# Tuning an antibody Fv against an ArsC family reductase

The target, an ArsC family reductase from a Xanthomonadales bacterium: MKIFGIKNCDKIKKTILWCAQNQRMCYFHDYRVDGTDEELLNHFLKQHPLEELINKKSTTWRNLSDHEKSNLNKNLVINNPTLLIRPIVENNGEITIGFFPEKW

The starting antibody Fv: VH: QVQLVQSGAEVKKPGSSVKVSCKASGGTFRNSALSWVRQAPGQGLEWMGGIIVRIGEKNYAQKFQGRVTITADESTSTAYMELSSLRSEDTAVYYCARERTRKGMFAFWGQGTLVTVSS VL: DIVMTQSPDSLAVSLGERATINCKSSQSHKNELLKFAELAWYQQKPGQPPKLLIYWTTFRDSGVPDRFSGSGSGTDFTLTISSLQAEDVAVYYCQQDDNDIYTFGQGTKVEIK

A model of the two together, with the target as the first chain:
């Protein structure tokens, strides 16, 4: 199971703790350390539209200009990885957006 | 496999500065969270600070805030720790360390660099 | 900064007997699940860098023998060596991660009795 997010996010810590409690082999990809390239983003986009990947509650989103918000694109996300929802979870090839352990 | 190789031992006078290097190999340096940990003779481990290489974010222990500067050079895959205004109590072995998976643990350690501060 | 306090400072144990090392954090927070998940244990032998044993309270690092186990929650954590071997003579450190601010305990020296 792969977990995507930011280390200091409480939902990420909760997801990794859930893995420990359920004796799951989990790998954590930290957007800020391991990066958010076009290949990773395209991988998510195969199952979810770009708009579903965005954390509109983030400070990063609120600090975007109206032009940037209206022209949401892959490059904007690559340059601002804190726009991405945390967690994104890949389990057995299926990608879930957010904390949904019933799907894992 | 990730390997961390540090610069050699140094002897410094009080009031001077030291800059220790840590060269990484066997991984993607840009995808690193690196820290510096010191150990005075006969004493325990003391975390000094760290850097997230990709974004340049730095965190320092309160004790060293204002005296320590941590940097990274992606072109040489090398991290640096500079400690200023040296005192005799700064005599220690200085380690660089790297997290494997951002789970808050240091899986990879350099060999250590002895810094001796003597008058 | 969080203070990590280990007990005892030193421990003498007969070969094959159980060794128990305690670590206590100075802070207990409302996010108890998050706190006890972020504790690590290290072994250090003379002239060597520390070696990771346990991460996130209970998980053994790759290649760490089964005789090493971690437990605990809240502010109280334990490293147990179920059957002490000669090669386990070392100093042991706990370490907490508080959002990229790290703190080590003062260390516990384990010796053969």
């Amino acid at each position: 199971m792969k977990i995507f997010g930011i280390k200091n996010c409480d939902k990420i810590k909760k997801t990794i703790l859930w893995c420990a409690q359920n004796q799951r082999m989990c790998y954590f990809h930290d957007y800020r350390v391991d990066g958010t390239d076009e290949e990773l983003l395209n991988h998510f986009l195969k199952q979810h539209p770009l708009e579903e990947l965005i954390n509109k509650k983030s400070t990063t989103w609120r600090n975007l200009s109206d032009h940037e918000k209206s022209n949401l694109n892959k490059n904007l996300v690559i340059n601002n990885p804190t726009l991405l929802i945390r967690p994104i979870v890949e389990n057995n090839g299926e990608i879930t957006i957010g904390f949904f352990p019933e799907k894992w | 496999q990730v390997q961390l190789v540090q610069s050699g031992a140094e002897v410094k006078k009080p009031g001077s500065s030291v800059k220790v290097s840590c060269k990484a190999s066997g991984g993607t340096f840009r995808n690193s969270a690196l820290s510096w940990v010191r150990q005075a003779p006969g004493q325990g481990l003391e975390w000094m600070g760290g850097i997230i290489v990709r974004i340049g974010e730095k965190n320092y222990a309160q004790k060293f805030q204002g005296r320590v500067t941590i940097t990274a050079d992606e072109s040489t895959s090398t991290a640096y720790m500079e400690l200023s205004s040296l005192r005799s109590e700064d005599t220690a072995v200085y380690y660089c360390a790297r997290e494997r998976t951002r789970k808050g643990m240091f899986a990879f350690w350099g060999q250590g660099t002895l810094v001796t501060v003597s008058s | 900064d969080i203070v990590m306090t280990q007990s005892p400072d030193s421990l003498a144990v007969s070969l094959g007997e159980r060794a128990t090392i305690n670590c206590k954090s100075s802070q207990s927070h409302k996010n108890e699940l998050l706190k006890f998940a972020e504790l690590a244990w290290y072994q250090q032998k003379p002239g060597q860098p520390p070696k990771l044993l346990i991460y996130w309270t209970t998980f053994r690092d790759s290649g760490v023998p089964d005789r090493f186990s971690g437990s605990g929650s809240g502010t109280d954590f334990t490293l147990t060596i179920s059957s002490l071997q000669a090669e386990d003579v070392a100093v042991y450190y706990c370490q907490q991660d508080d959002n990229d601010i790290y703190t080590f305990g003062q260390g516990t020296k384990v010796e053969i009795k």

The site spanned a loop bearing Lys7 and Asn8, a helix running through Asp10, Lys13, Leu17 and Ala20, a strand around Phe28, and the stretch from Arg32 to Gly35. The light chain covered the helix, the heavy chain covered the far stretch, and both approached Lys7.

Nothing was measured: every structure and outcome here is a computed prediction. A script chose the substitutions, making each candidate from the best design so far, called the template. Numbering runs sequentially along each chain rather than by an antibody scheme. Antibody residues are labelled heavy-chain or light-chain; other residues belong to the target.

## 1. Light-chain Glu38Arg

Light-chain Glu38, in CDR-L1, lay against Lys13 and formed a salt bridge with it. The Glu38Arg variant was predicted to be a far weaker binder. It could not be placed reliably on the target, probably because the charge reversal turned attraction to Lys13 into repulsion.

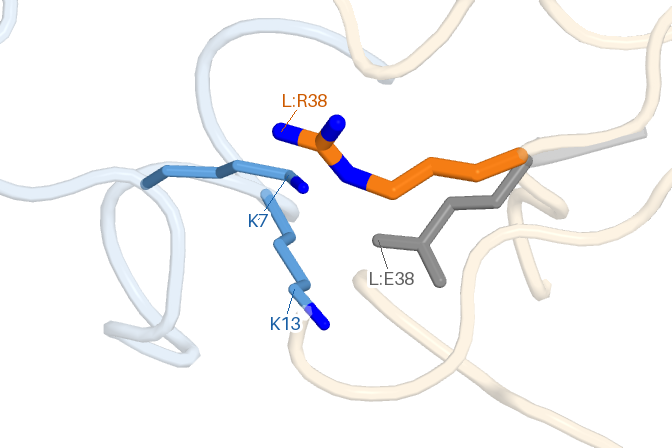
Light-chain Glu38Arg laid onto the template's pose near Lys7 and Lys13, with the old side chain gray, the new one orange and target residues blue. The close-ups each come from a single predicted structure, whose polar contacts are dashed; the text follows the consensus of the predictions, so the two can differ.

## 2. Heavy-chain Ile55Tyr

Heavy-chain Ile55, in CDR-H2, rested against Arg32. After Ile55Tyr, the antibody was expected to bind about as before. Tyrosine kept that contact, suggesting there was room for a ring but little to gain from one.

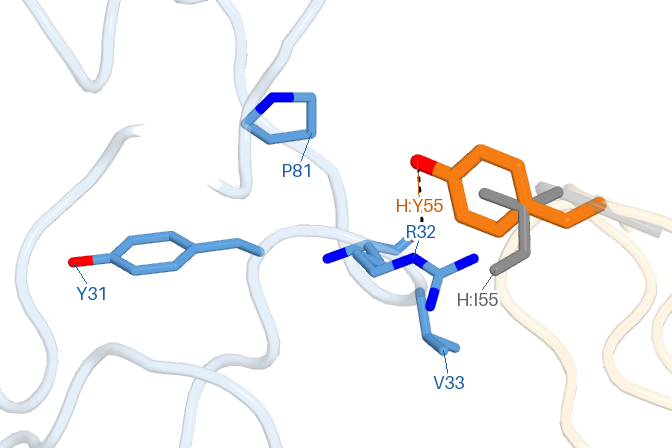
Heavy-chain Ile55Tyr with Tyr31, Arg32, Val33 and Pro81.

## 3. Heavy-chain Gly104Leu and light-chain Leu34Glu

Heavy-chain Gly104, in CDR-H3, only grazed Lys7, while light-chain Leu34 leaned on Asp10 and Lys13. The modelled outcome for engagement of the target was essentially no change. The new leucine found no lasting partner. The glutamate formed a salt bridge with Lys13 but also sat near Asp10, so attraction and repulsion may have cancelled.

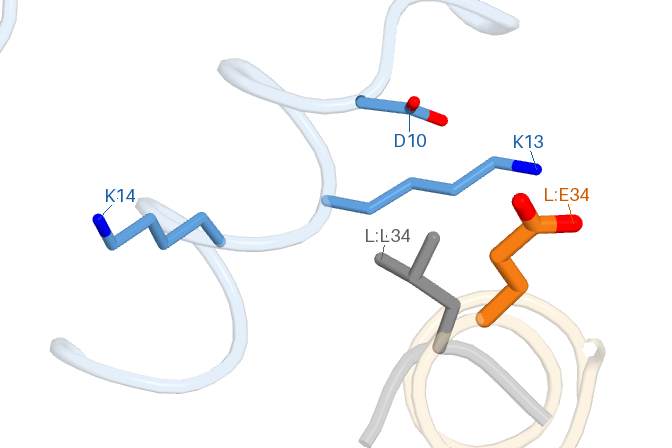
Light-chain Leu34Glu with Asp10, Lys13 and Lys14.

## 4. Light-chain Asp97Thr

Light-chain Asp97, in CDR-L3, made a salt bridge with Lys7. In the Asp97Thr variant, predicted recognition was much poorer. Threonine made no consistent contact, and heavy-chain Arg102 also lost touch with Lys7. A neutral side chain apparently could not replace the carboxylate holding this lysine.

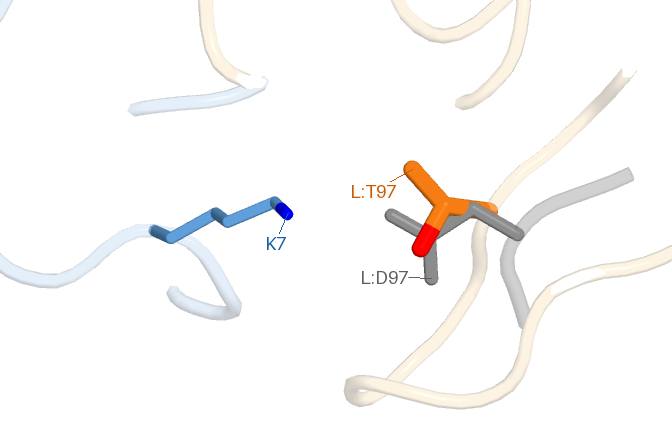
Light-chain Asp97Thr with Lys7.

## 5. Light-chain Leu33Glu

Light-chain Leu33, in CDR-L1, made a hydrophobic contact with Leu17. Introducing Leu33Glu gave an improvement in predicted binding. The glutamate reached Lys14 and formed a salt bridge, so an acid plausibly suited this lysine-rich helix. This candidate became the template.

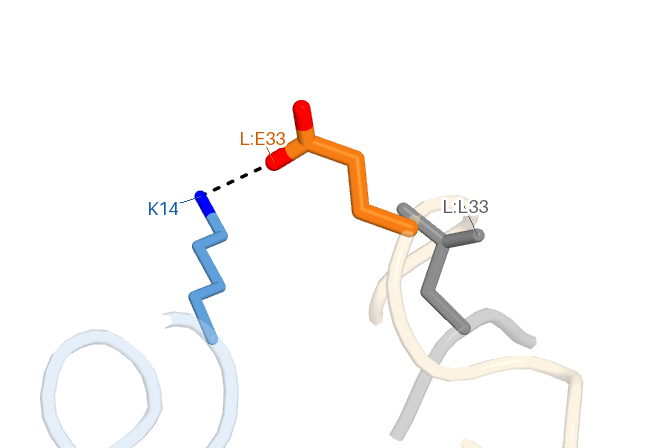
Light-chain Leu33Glu with Lys14, the old binder laid onto the new pose.

## 6. Light-chain Phe36Trp

Light-chain Phe36 also touched Leu17. The Phe36Trp variant was computed to be neither stronger nor weaker. The larger ring covered both Leu17 and Ala20, but heavy-chain Ile52 slipped off Arg32, and such shifts may have offset the extra packing.

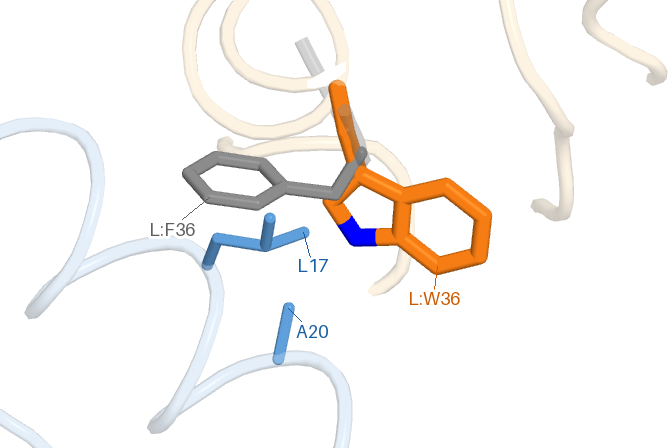
Light-chain Phe36Trp with Leu17 and Ala20, the old binder laid onto the new pose.

## 7. Light-chain Tyr102Arg

Light-chain Tyr102, in CDR-L3, hydrogen-bonded to Lys7. After Tyr102Arg, predicted binding stayed about the same. The arginine put positive charge near Lys7, and heavy-chain Glu99 lost its salt bridge to that lysine. New packing, by light-chain Trp56 on Cys26 and Phe28 and by light-chain Phe59 on Cys19, may have compensated.

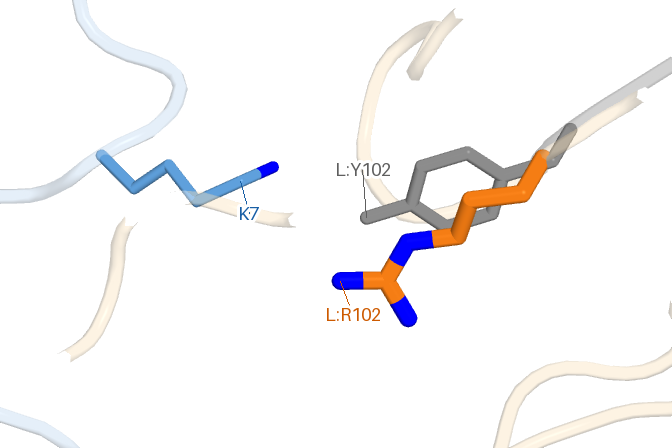
Light-chain Tyr102Arg with Lys7.

## 8. Heavy-chain Arg102Glu and Gly104Thr

Heavy-chain Arg102, in CDR-H3, paired with Asp30 and touched Phe28 and Val33, but also crowded the like-charged Lys7. Heavy-chain Gly104 scarcely reached that lysine. The computed effect on engagement was an improvement, and both substitutions entered the template.

Heavy-chain Glu102 lay against Tyr27 and made a backbone-to-backbone hydrogen bond with Phe28, while heavy-chain Thr104 settled against Lys7 and Phe28. Relief of repulsion and a closer fit to the strand could both have helped, and neither substitution can be credited alone. Light-chain Glu33, meanwhile, lost its salt bridge to Lys14.

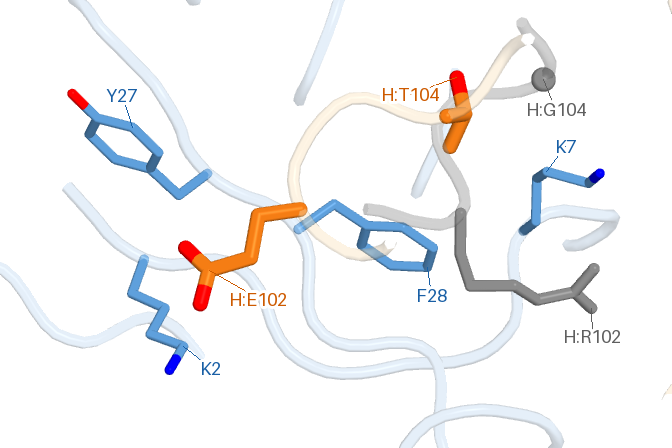
Heavy-chain Arg102Glu and Gly104Thr with Lys2, Lys7, Tyr27 and Phe28, the old binder laid onto the new pose.

## 9. Heavy-chain Glu99Ile

Heavy-chain Glu99, at the base of CDR-H3, formed a salt bridge with Lys7. In the Glu99Ile variant, modelled recognition was better, and it became the template. Isoleucine had no stable contact with the target, though light-chain Trp56 gained one with Cys26. The contacts do not readily explain the gain; perhaps Lys7 already had enough acidic partners in the light chain.

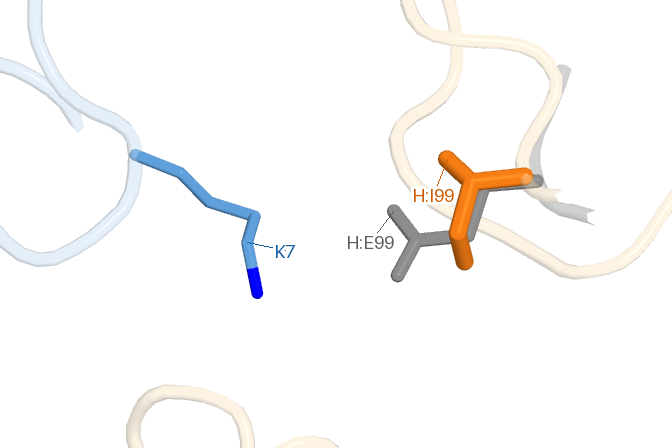
Heavy-chain Glu99Ile with Lys7.

## 10. Heavy-chain Arg54Lys

Heavy-chain Arg54, in CDR-H2, hydrogen-bonded to the backbone of Val33 and Asp34 and touched Gly35. Introducing Arg54Lys produced no real shift in predicted binding. Lysine kept only the Gly35 contact, which suggests that the hydrogen bonds were dispensable.

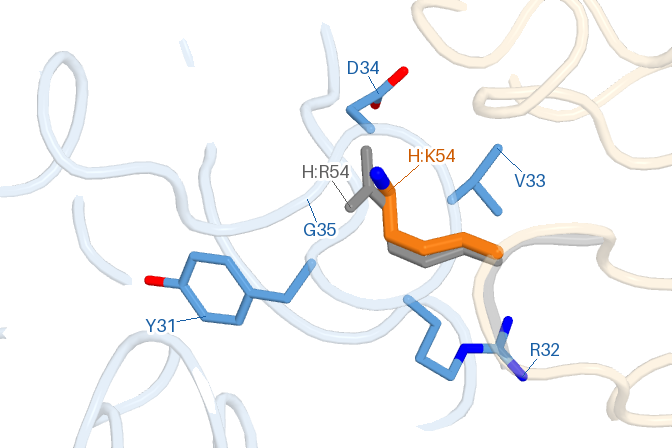
Heavy-chain Arg54Lys with the target stretch from Tyr31 to Gly35.

## 11. Light-chain Trp56Phe and Asn99His

Light-chain Trp56, in CDR-L2, covered Ile16, Cys26 and Phe28. Light-chain Asn99 touched Asn8 and hydrogen-bonded to Lys13. The variant carrying both substitutions was predicted to be a much weaker binder.

The smaller ring reached only Ile16, histidine kept only the Asn8 contact, and the backbone bond from heavy-chain Glu102 to Phe28 disappeared. Reduced hydrophobic cover, the missing hydrogen bonds or both could have been responsible.

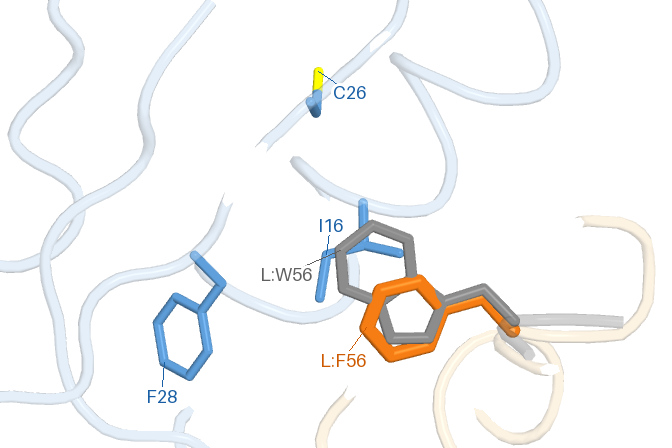
Light-chain Trp56Phe with Ile16, Cys26 and Phe28.

## 12. Heavy-chain Ile55Leu

Heavy-chain Ile55 still lay against Arg32. After Ile55Leu, the antibody was expected to bind much as before. Leucine made the same contact, as tyrosine had, so the exact shape of this side chain seemed to matter little.

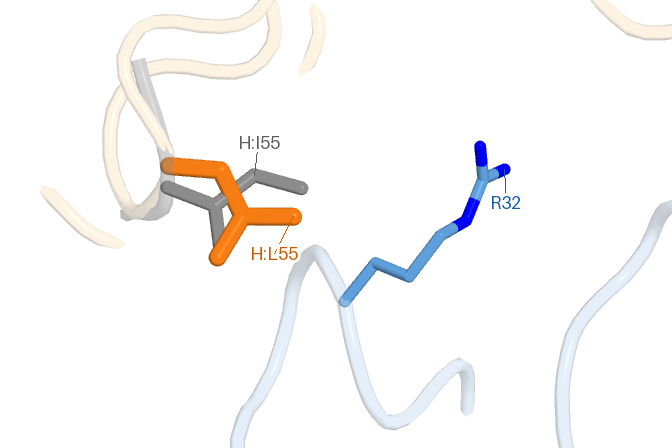
Heavy-chain Ile55Leu with Arg32.

## 13. Light-chain Leu34Ser and Phe59Leu

Light-chain Leu34 sat against Asp10, Lys13 and Lys14, and light-chain Phe59, in CDR-L2, against Cys19, Ala20 and Met25. The modelled outcome for engagement was a large loss.

Serine fell out of contact and leucine retained only Ala20. Other light-chain contacts with the helix went too, as did the backbone bond to Phe28. Shrinking side chains at both ends of the helix probably loosened the fit, though their shares cannot be separated.

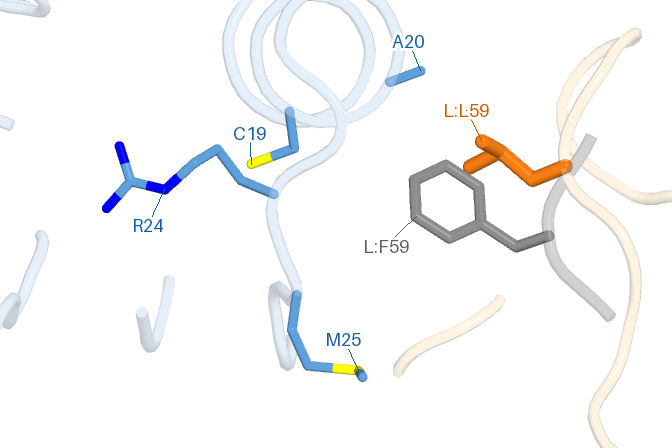
Light-chain Phe59Leu with Cys19, Ala20, Arg24 and Met25.

## 14. Heavy-chain Arg54Gly and light-chain Phe59Glu

Heavy-chain Arg54 held the backbone of Val33 and Asp34, while light-chain Phe59 covered Cys19, Ala20 and Met25. With both replaced, predicted recognition was poorer.

Neither new residue kept a dependable contact, and heavy-chain Thr101 came away from Val33 and Asp34, although heavy-chain Ser32 gained a backbone bond to Val33. Glycine has no side chain to offer and glutamate is a poor match for a nonpolar patch, so either may have contributed.

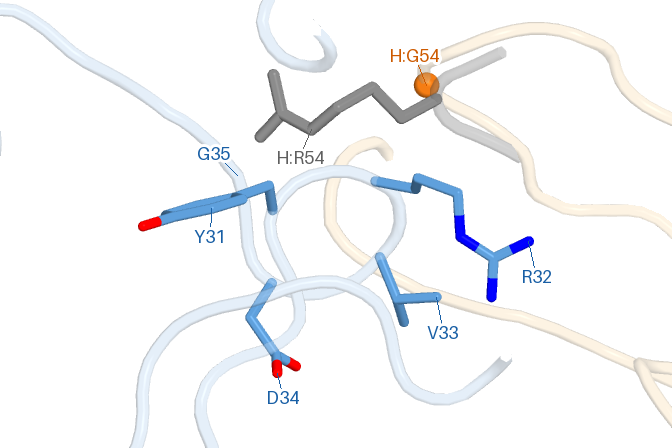
Heavy-chain Arg54Gly with the target stretch from Tyr31 to Gly35.

## 15. Heavy-chain Ile55Pro

Heavy-chain Ile55 again started out against Arg32. Introducing Ile55Pro brought a steep decline in computed binding. Proline lost that contact, heavy-chain Ile52 left Val33, and heavy-chain Arg54 lost its hydrogen bonds. Since tyrosine and leucine were tolerated, proline's constrained backbone probably distorted CDR-H2.

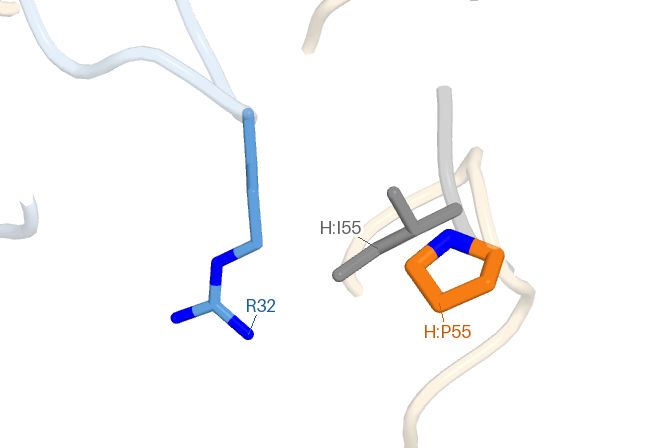
Heavy-chain Ile55Pro with Arg32.

## 16. Heavy-chain Arg54Lys and Glu102Val

Heavy-chain Arg54 bonded to the backbone of Val33 and Asp34; heavy-chain Glu102 touched Tyr27 and bonded to the backbone of Phe28. This variant was predicted to be neither stronger nor weaker.

Lysine rested on Asp34 and Gly35, and valine preserved glutamate's contacts. As Arg54Lys alone had been neutral, heavy-chain position 102 apparently did not need a negative charge, consistent with a hydrogen bond made through the backbone.

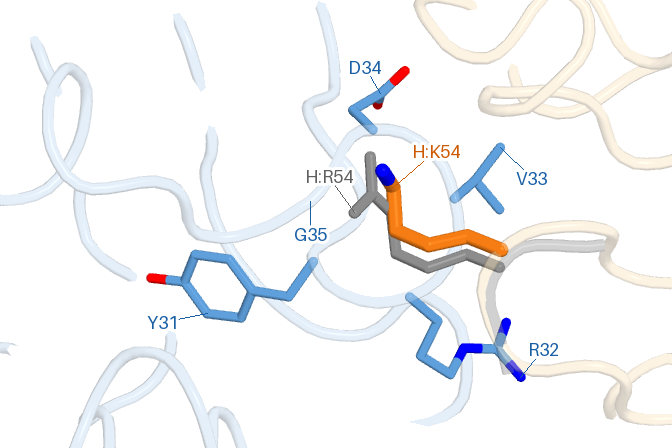
Heavy-chain Arg54Lys with the target stretch from Tyr31 to Gly35.

## 17. Heavy-chain Arg54Pro and light-chain Asp97Ile

Heavy-chain Arg54 engaged Val33, Asp34 and Gly35, and light-chain Asp97 paired with Lys7. After these substitutions, the antibody was expected to bind far more loosely. No trustworthy pose emerged. Removing this aspartate had already been costly by itself, and proline may have added strain in CDR-H2.

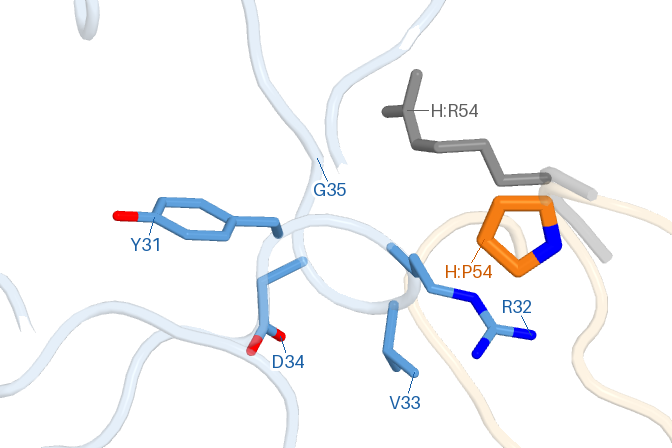
Heavy-chain Arg54Pro with the target stretch from Tyr31 to Gly35.

## The resulting design

The best design was candidate 9: VH: QVQLVQSGAEVKKPGSSVKVSCKASGGTFRNSALSWVRQAPGQGLEWMGGIIVRIGEKNYAQKFQGRVTITADESTSTAYMELSSLRSEDTAVYYCARIRTEKTMFAFWGQGTLVTVSS VL: DIVMTQSPDSLAVSLGERATINCKSSQSHKNEELKFAELAWYQQKPGQPPKLLIYWTTFRDSGVPDRFSGSGSGTDFTLTISSLQAEDVAVYYCQQDDNDIYTFGQGTKVEIK

It carried light-chain Leu33Glu and heavy-chain Glu99Ile, Arg102Glu and Gly104Thr. Its interface was modelled with confidence, and its predicted binding was far better than that of the starting antibody.

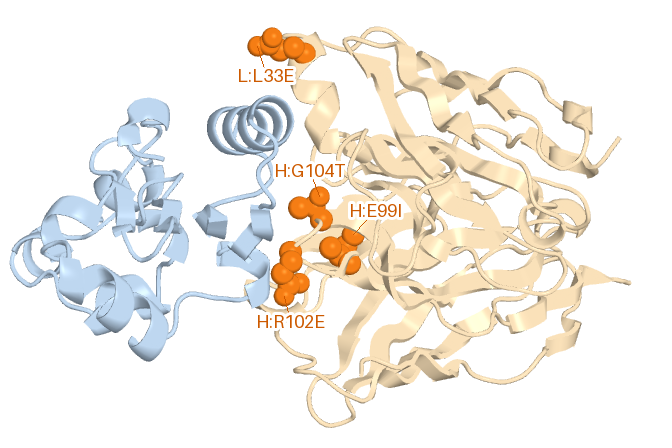
The whole final complex, with the target pale blue, the binder pale orange and side chains that differ from the start as orange spheres.

## What this target wants

The predictions favored acids at light-chain positions 38 and 97, facing Lys13 and Lys7. Reversing the first charge or removing the second was very costly. Not every salt bridge earned its place, however: isoleucine beat glutamate at heavy-chain 99. Glutamate was preferred to leucine at light-chain 33, although it ended up against Leu17 rather than Lys14.

The nonpolar surface of Ile16, Cys19, Ala20, Met25, Cys26 and Phe28 appeared to want large aromatics, namely light-chain Trp56 and Phe59. Light-chain Leu34 and Asn99, both beside Lys13, also looked worth keeping. The evidence for all of these came from paired substitutions.

In CDR-H3, the predictions favored backbone pairing with Phe28, with glutamate or valine at heavy-chain 102 and threonine at 104. CDR-H2 accepted arginine or lysine at heavy-chain 54, and isoleucine, leucine or tyrosine at 55. The changes to avoid, by these predictions, were proline in CDR-H2, loss of the light-chain acids at 38 and 97, and smaller side chains over the helix and its neighboring nonpolar patch.